Substitutions in a minibinder against a putative restriction endonuclease domain-containing protein from Bacteroidota

Target sequence: MTTITNINQLDMDGIYSYADYLLWKFEERVELIKGKIFKMSPEPSRRHQEVSGNLFGEIHNVFKGHKCKLYAAPFDVRLPMLASSPLERTVGEDKILTVVQPDLCVVCDLNKLDEKGCIGAPDLIIEILSPSNSKKELKNKFDLYEESGVKEYWIVYPNEENLYINVLENGKYKTSRPIIDGYVTSIVFPDLKIHTSDIFR

Starting binder sequence: RPYEKYRKAGIDYYKYENKKNLFIFKDILRYYIKLYKSGNYTDEVEQELIDKLKKEFGDDYEDFFDVFKSSFQ

Structure prediction before any mutation:
């Protein structure tokens, strides 16, 4: 059997697991959402990298010495879809159909961390929009993080210099107004307070 | 108020049960936020935004427009 070394060897309409994902040897980065392959942007723009670096630095200062851990992409987050306890359940790699690589995430339950990244929902996910993201892709991510139990989810528009905060309440996201000029304060992490000028500088 | 803990009245989630509408709104706002920040948000541009929101959201358009305007206080 031939090792998968070119993304074109895959059926883009096929259903794949994390076990399949681990065998792939091509350079393109991909995500799996409910078994379906999604190509990530091949190269983040200079603006995307600037905003990502600014956010990482500001958030790192808050979590320096904190029990929670901050990670930047590439960092695999596996999101099993079954309703059993996500914290204590060992799920076979062939049963995991969702793996994403958020731009930034914060994980407080260190039992979710292993050598391959995170299994189960981070407490905070931050996604920084790339030019290729469609409304459908954004909705898919929103639905995925909501149903997976990600407590807080930021959607950052680097070129338009604004963001939205989504906070999980009774299993549903409550979406903020667009945050355009002012302080962003995390609900889940009240000490995380960043001015938009520091994000988008 | 249901959105007070999010720093201002936010988007009323129950009006966006169809989450596609929420992302349509965000996509529309990208252009107008950019115009506002560059000093190019005129009365004519504001009317254009209102017309676009009416086209997409019908009678609900005022709720979306109020969210936009309150973001600039």
């Amino acid at each position: 059997m031939t090792t998968i070394t070119n993304i074109n060897q895959l059926d883009m309409d096929g259903i794949y697991s994390y076990a399949d994902y681990l065998l792939w040897k091509f350079e393109e980065r991909v995500e799996l959402i409910k078994g379906k392959i999604f190509k990530m942007s091949p190269e983040p723009s200079r603006r995307h990298q600037e905003v990502s670096g600014n956010l990482f630095g500001e958030i790192h200062n808050v979590f320096k010495g904190h029990k929670c851990k901050l990670y930047a992409a590439p960092f695999d987050v596996r999101l099993p879809m079954l309703a059993s306890s996500p914290l204590e359940r060992t799920v076979g790699e062939d049963k995991i159909l969702t793996v994403v690589q958020p731009d930034l995430c914060v994980v407080c339950d260190l039992n979710k961390l292993d050598e391959k990244g995170c299994i189960g929902a981070p407490d905070l996910i931050i996604e920084i929009l790339s030019p290729s993201n469609s409304k459908k892709e954004l909705k898919n991510k929103f639905d995925l993080y909501e149903e997976s139990g990600v407590k807080e989810y930021w959607i950052v528009y680097p070129n338009e210099e604004n963001l939205y905060i989504n906070v999980l309440e009774n299993g549903k996201y409550k979406t903020s107004r667009p945050i355009i000029d002012g302080y962003v304060t995390s609900i889940v992490f009240p000490d995380l307070k960043i001015h938009t000028s520091d994000i988008f500088r | 108020r249901p959105y007070e803990k999010y720093r201002k009245a936010g988007i009323d989630y129950y009006k966006y049960e169809n989450k596609k509408n929420l992302f349509i709104f965000k996509d529309i706002l990208r252009y107008y936020i950019k115009l506002y920040k560059s000093g190019n948000y005129t009365d004519e541009v504001e009317q254009e935004l209102i017309d676009k929101l009416k086209k997409e959201f019908g009678d609900d358009y005022e709720d979306f427009f109020d969210v936009f305007k309150s973001s600039f206080q």

All structures and changes in binding described here are computed, and none has been confirmed by measurement.

1. Is binding lost with p.Phe23Val + p.Arg30Ala in the starting binder? Yes, predicted binding declines sharply. In the binder's first helix, Phe23 rests against target Leu138, Lys139, Phe142 and Ile155, while Arg30 lies against target Tyr157 and forms a salt bridge with target Glu160. The variant cannot be placed reliably on the target. Shortening both side chains probably sacrifices nonpolar contact and a charge pair, though their effects cannot be separated.

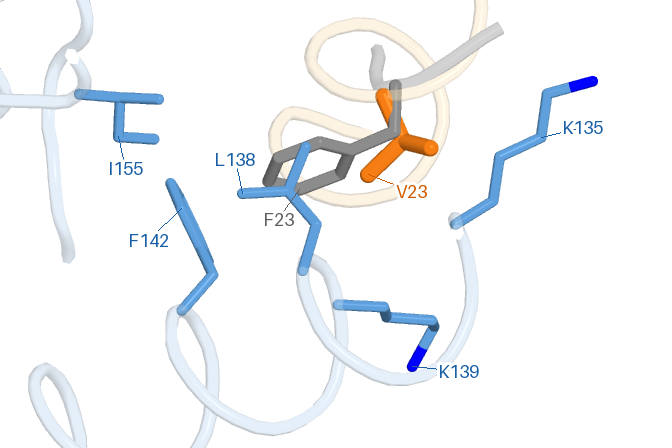
Binder p.Phe23Val, with the old side chain in gray, the new one in orange, and target residues including Leu138, Lys139 and Phe142 in blue. These views use one predicted model apiece and draw its polar contacts as dashes; the discussion ignores those that don't recur across predictions.

2. Is p.Lys20Tyr + p.Leu29Trp a help, a hindrance, or neither? A major hindrance, by prediction. Binder Lys20 only grazes target Lys139, and binder Leu29 sits against target Pro178. No dependable bound arrangement emerges with the two aromatic replacements. Tryptophan may be too bulky beside the proline, but the tyrosine could also be responsible.

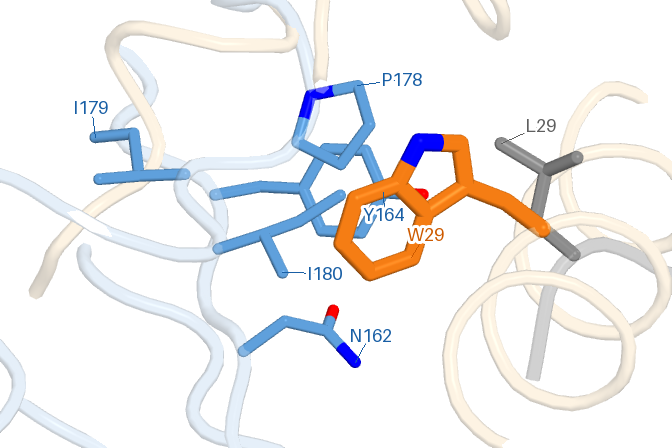
Binder p.Leu29Trp, overlaid on the starting pose, near target Tyr164, Pro178 and Ile180.

3. Is binding preserved, improved, or reduced following p.Tyr3Gln + p.Phe72Asp? Greatly reduced, in the model. Binder Tyr3 has no persistent partner, whereas Phe72, in the binder's third helix, meets target Ile180. The variant's position is uncertain. Putting a carboxylate beside a nonpolar isoleucine seems the likelier cause, although neither substitution is tested alone.

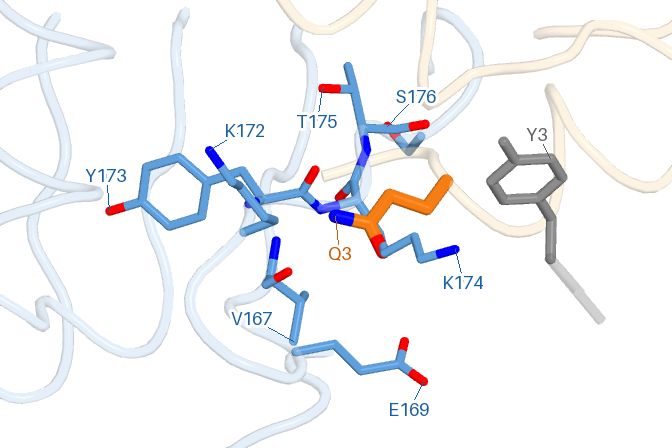
Binder p.Tyr3Gln, overlaid on the starting pose, with target Val167, Glu169 and Lys174.

4. Is binding lost with p.Ser71Asp? Yes, it is predicted to fall steeply. Binder Ser71 touches target Pro178 and hydrogen-bonds to its backbone. Aspartate is larger and cannot normally donate a hydrogen bond from its side chain to a backbone carbonyl, which may explain why no convincing complex is found.

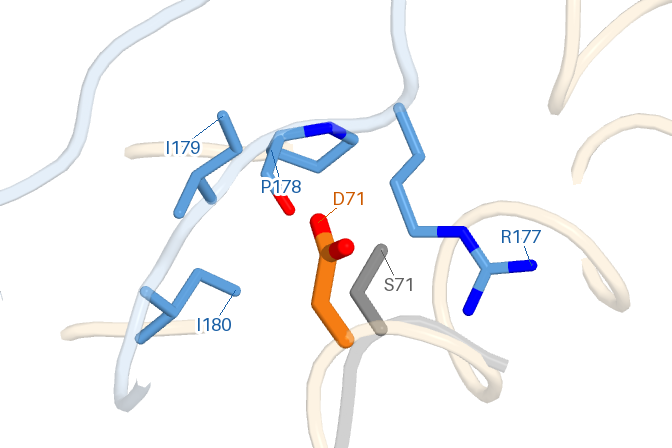
Binder p.Ser71Asp, overlaid on the starting pose, near target Arg177 and Pro178.

5. What is the verdict on p.Lys37Asn: a help, a hindrance, or neither? A severe hindrance to predicted binding. Binder Lys37 forms a salt bridge with target Glu161, hydrogen-bonds to that residue's backbone and leans on target Ile180. The variant has no trustworthy pose. Asparagine is neutral and probably too short to maintain these contacts.

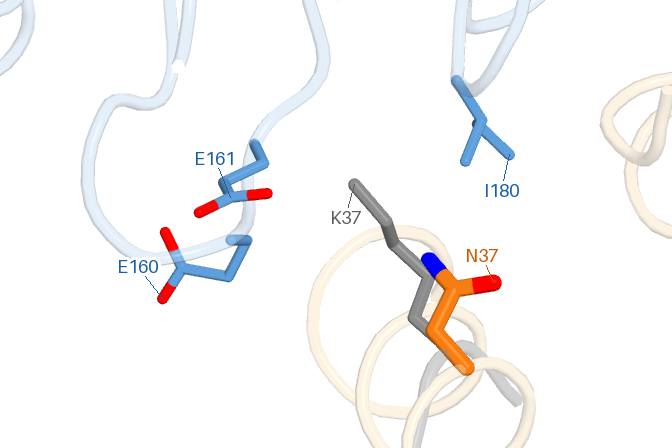
Binder p.Lys37Asn, overlaid on the starting pose, near target Glu160, Glu161 and Ile180.

6. Is binding preserved, improved, or reduced following p.Phe23Leu? Much reduced, by computation. The binder's phenyl ring fits against target Leu138, Lys139, Phe142 and Ile155, and with leucine the complex is no longer well defined. Since leucine is also nonpolar, this patch appears to need the ring's size or flat shape.

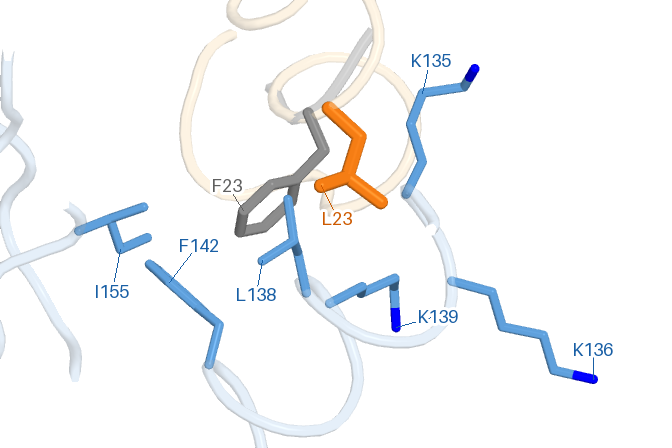
Binder p.Phe23Leu, overlaid on the starting pose, near target Leu138, Lys139, Phe142 and Ile155.

7. Is binding lost with p.Phe23Ala? Yes, modelled binding drops heavily, and the starting design remains the current lead. Alanine offers only a methyl group to the patch around target Leu138 and Phe142, and the variant cannot be positioned with confidence. Removing the ring presumably leaves that surface poorly covered.

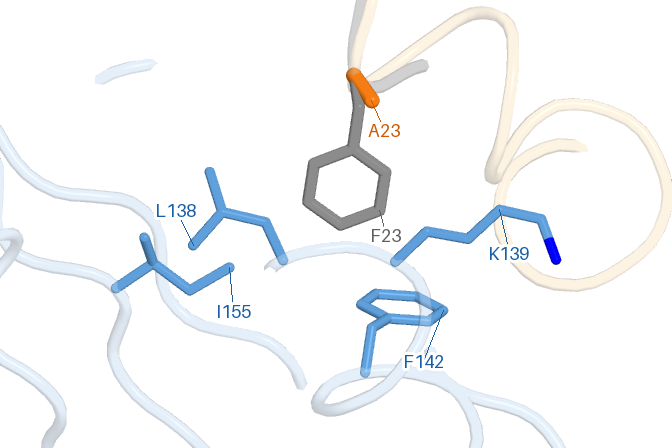
Binder p.Phe23Ala, overlaid on the starting pose, near target Leu138, Lys139, Phe142 and Ile155.

8. Does p.Lys26Leu + p.Phe68Trp help binding, hinder it, or neither? It helps greatly in the prediction, and this variant becomes the current lead. Binder Leu26 lies against target Tyr164, as the lysine did, while binder Trp68 brushes target Ile180 where phenylalanine had no lasting contact. The binder shifts, bringing its Ala9 to target Arg177 and its Lys34 to target Glu160. Its Lys5, Tyr6 and Ile11 leave target Glu169, Val167 and Ser176, respectively. Leucine plausibly suits the tyrosine ring because it avoids partly burying a charge, but the credit belongs to the pair.

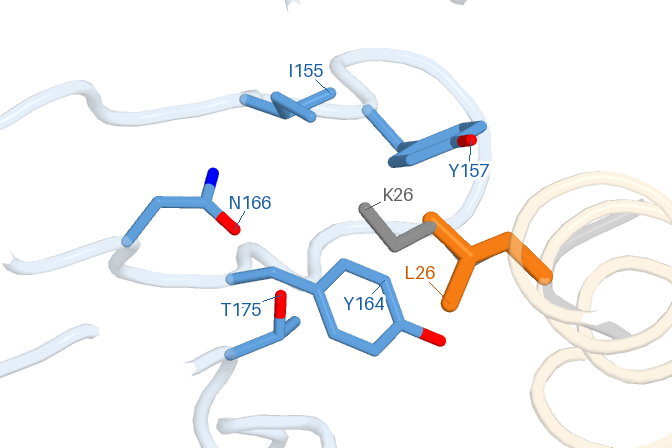
Binder p.Lys26Leu beside target Ile155, Tyr157 and Tyr164.

9. Is binding preserved, improved, or reduced following p.Leu22Val? Reduced, in the model, relative to the current lead. Binder Leu22 spans target Phe142 and Thr175, while valine reaches only Thr175. The extra carbon of leucine seems necessary to reach the aromatic ring, and valine's lower preference for helices may add to the cost.

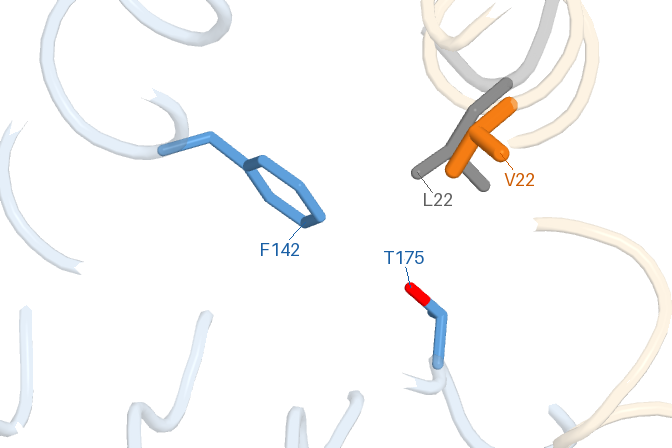
Binder p.Leu22Val beside target Phe142 and Thr175.

10. Is binding lost with p.Asp27Ser + p.Gln73His? Yes, it is expected to decline. Binder residue 27 touches target Lys135 as either aspartate or serine, and the binder's terminal residue 73 has no stable contact in either form. Binder Ala9 also parts from target Arg177. Removing a negative charge near the lysine may weaken attraction, though the variant does not isolate that effect.

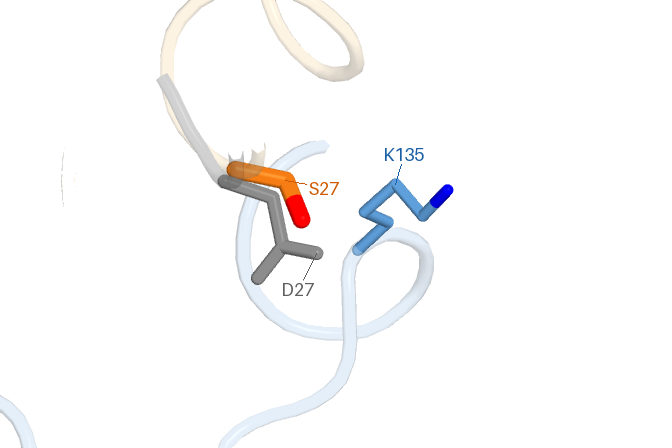
Binder p.Asp27Ser beside target Lys135.

11. Is p.Ile33Phe + p.Ser70Tyr a help, a hindrance, or neither? A hindrance, by prediction. Binder Phe33 keeps isoleucine's contacts with target Asn162 and Ile180 and adds Pro178. Binder Tyr70, however, only skims target Arg177, with which Ser70 made a backbone hydrogen bond. The binder moves, gaining contacts with target Ser130, Glu169 and Lys174, while its Ala9 leaves target Arg177 and its Lys37 leaves target Ile180. The larger rings may disturb the fit more than the new contacts repay.

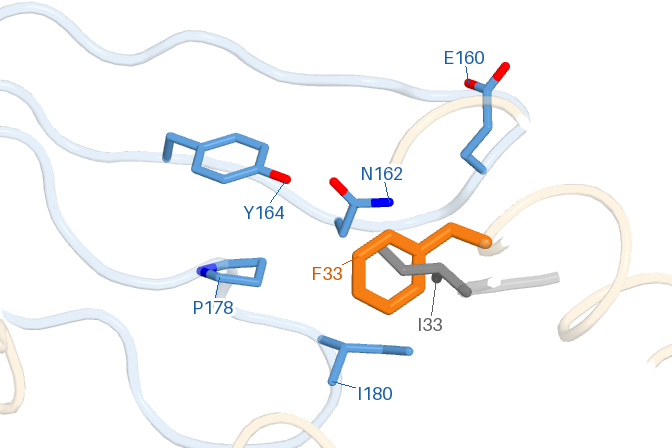
Binder p.Ile33Phe beside target Asn162, Pro178 and Ile180.

12. Is binding preserved, improved, or reduced following p.Asp12His + p.Phe23Leu? Reduced, as computed. Binder Leu23 retains target Leu138 and Lys139 but loses Phe142. In the binder's second strand, residue 12 trades a glancing contact with target Lys174 for a fuller one with Arg177. As the pose changes, binder Tyr6 and Ile11 gain contacts and binder Ala9 loses its own. The missing ring is the likelier cause, since p.Phe23Leu alone harms the starting design.

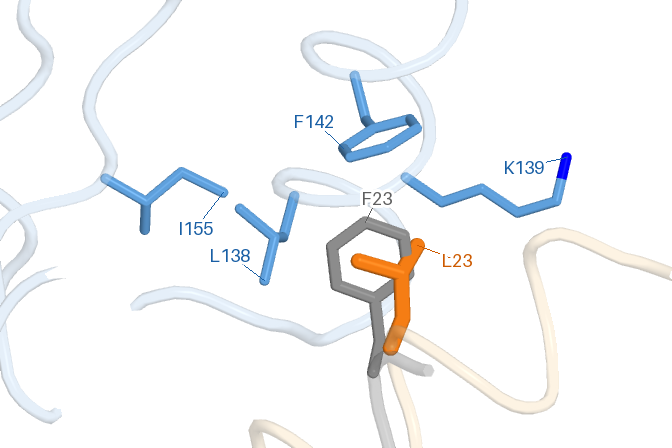
Binder p.Phe23Leu beside target Leu138, Lys139 and Phe142.

13. Is binding lost with p.Lys19Arg + p.Gln73His? No, predicted binding is roughly preserved, and the current lead stays. Like lysine, binder Arg19 rests on target Phe142 and forms salt bridges with target Asp143 and Glu146. Binder His73 finds no regular partner, and a shift separates binder Ala9 from target Arg177. Either long, positive side chain appears to suit this acidic stretch of target helix.

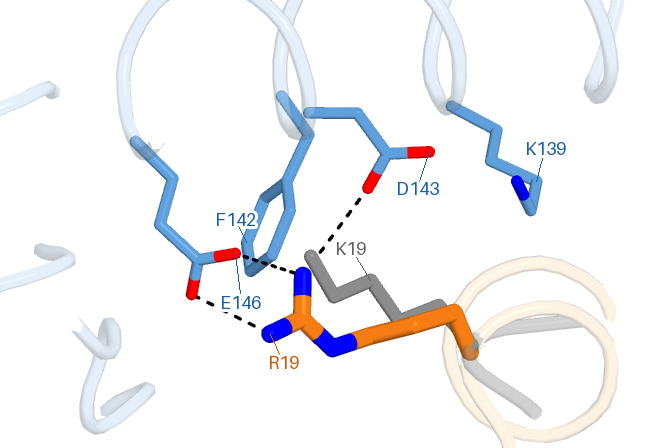
Binder p.Lys19Arg beside target Phe142, Asp143 and Glu146.

14. What is the verdict on p.Asp27Glu: a help, a hindrance, or neither? A large help to predicted binding, making this variant the current lead. Both acids touch target Lys135, but the binder settles differently. Its Tyr6 meets target Lys174, and its Lys8 forms a salt bridge with target Glu169 while approaching the like charge of Lys174. Binder Ala9 and Val67 release target Arg177, and binder Leu29 releases target Pro178. Glutamate's longer reach and greater preference for helices may contribute, but the contacts do not clearly explain so large a gain.

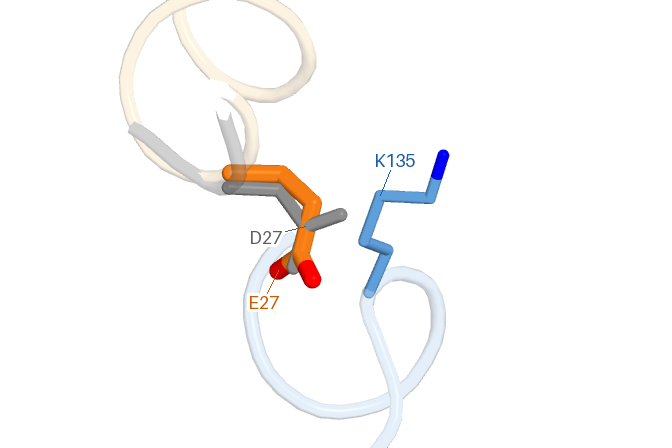
Binder p.Asp27Glu beside target Lys135.

15. Is binding preserved, improved, or reduced following p.Lys8Leu + p.Lys37Gln? About preserved, in the model, so neither substitution is carried forward. Binder Leu8 gives up both the salt bridge with target Glu169 and the nearby like charge of target Lys174, and touches target Ile187. Binder Gln37 loses the salt bridge with target Glu161 but keeps the hydrogen bond to its backbone and the contact with target Ile180. Binder Val67 regains target Arg177. Set beside the asparagine result, this suggests that reach matters more than charge at position 37, although the backgrounds differ and Leu8 could be compensating.

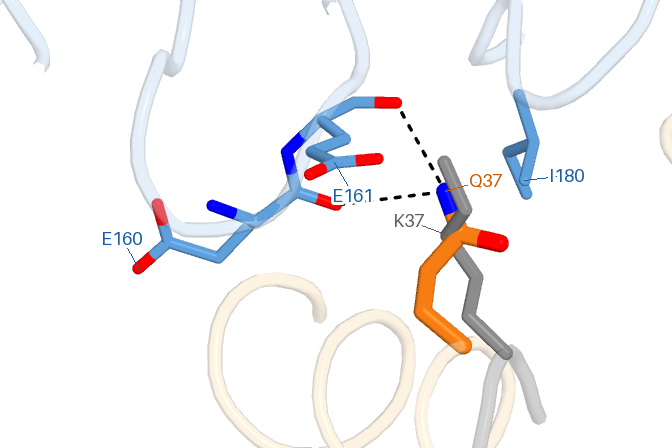
Binder p.Lys37Gln beside target Glu160, Glu161 and Ile180.

16. Is binding lost with p.Ile33Phe + p.Lys37Trp? Yes, computed binding falls sharply. In the current lead, binder Ile33 nestles against target Glu160, Asn162 and Ile180, and binder Lys37, one helical turn away, engages target Glu161 and Ile180. The variant yields no reliable complex. Two large rings probably crowd this region and disrupt the polar contacts with Glu161.

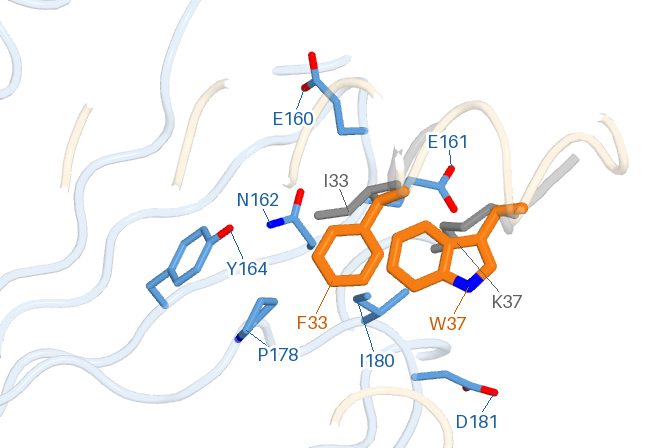
Binder p.Ile33Phe + p.Lys37Trp, overlaid on the current lead's pose, near target Glu160, Glu161, Asn162 and Ile180.

The best design overall carries p.Lys26Leu + p.Asp27Glu + p.Phe68Trp. Its interface is modelled with confidence, and it is predicted to bind far better than the starting design.

Its sequence: RPYEKYRKAGIDYYKYENKKNLFIFLEILRYYIKLYKSGNYTDEVEQELIDKLKKEFGDDYEDFFDVWKSSFQ

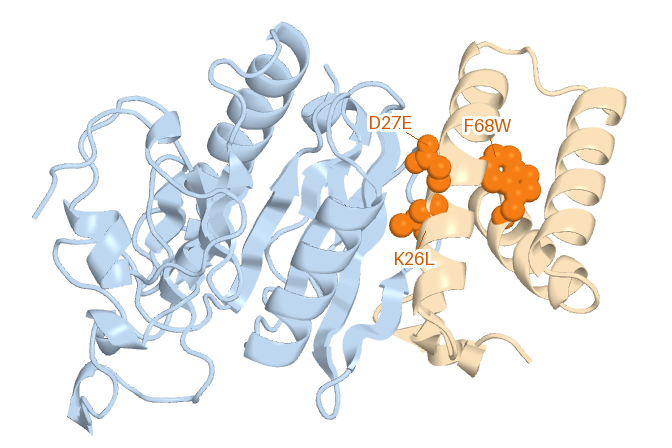
The whole final complex, with the target in pale blue, the binder in pale orange and the side chains that differ from the start as orange spheres.

The predictions favor a binder whose first helix presents a nonpolar center. Phe23 covers target Leu138, Lys139 and Phe142, Leu22 reaches target Phe142 and Thr175, and Leu26 meets target Tyr164, though its benefit is seen only together with binder Trp68. Around this center they favor long side chains that complement the target's charges: lysine or arginine at 19 for target Asp143 and Glu146, glutamate at 27 for target Lys135, and arginine at 30 for target Glu160. Lysine, or perhaps glutamine, at 37 reaches the backbone of target Glu161.

Hydrogen bonds to the target's backbone complete the modelled interface. Binder Asp12 and Tyr14 pair with target Arg177 and Thr175, with binder Tyr13 lying across the neighboring surface, and the small hydroxyl side chain of binder Ser71 suits target Pro178.

The predictions argue against smaller side chains at binder positions 22 and 23, asparagine at 37 and aspartate at 71. Less certainly, because the evidence comes from paired substitutions, they also disfavor large rings at 29, 33, 37 and 70, removal of the charge at 27 or 30, and an acid in place of Phe72.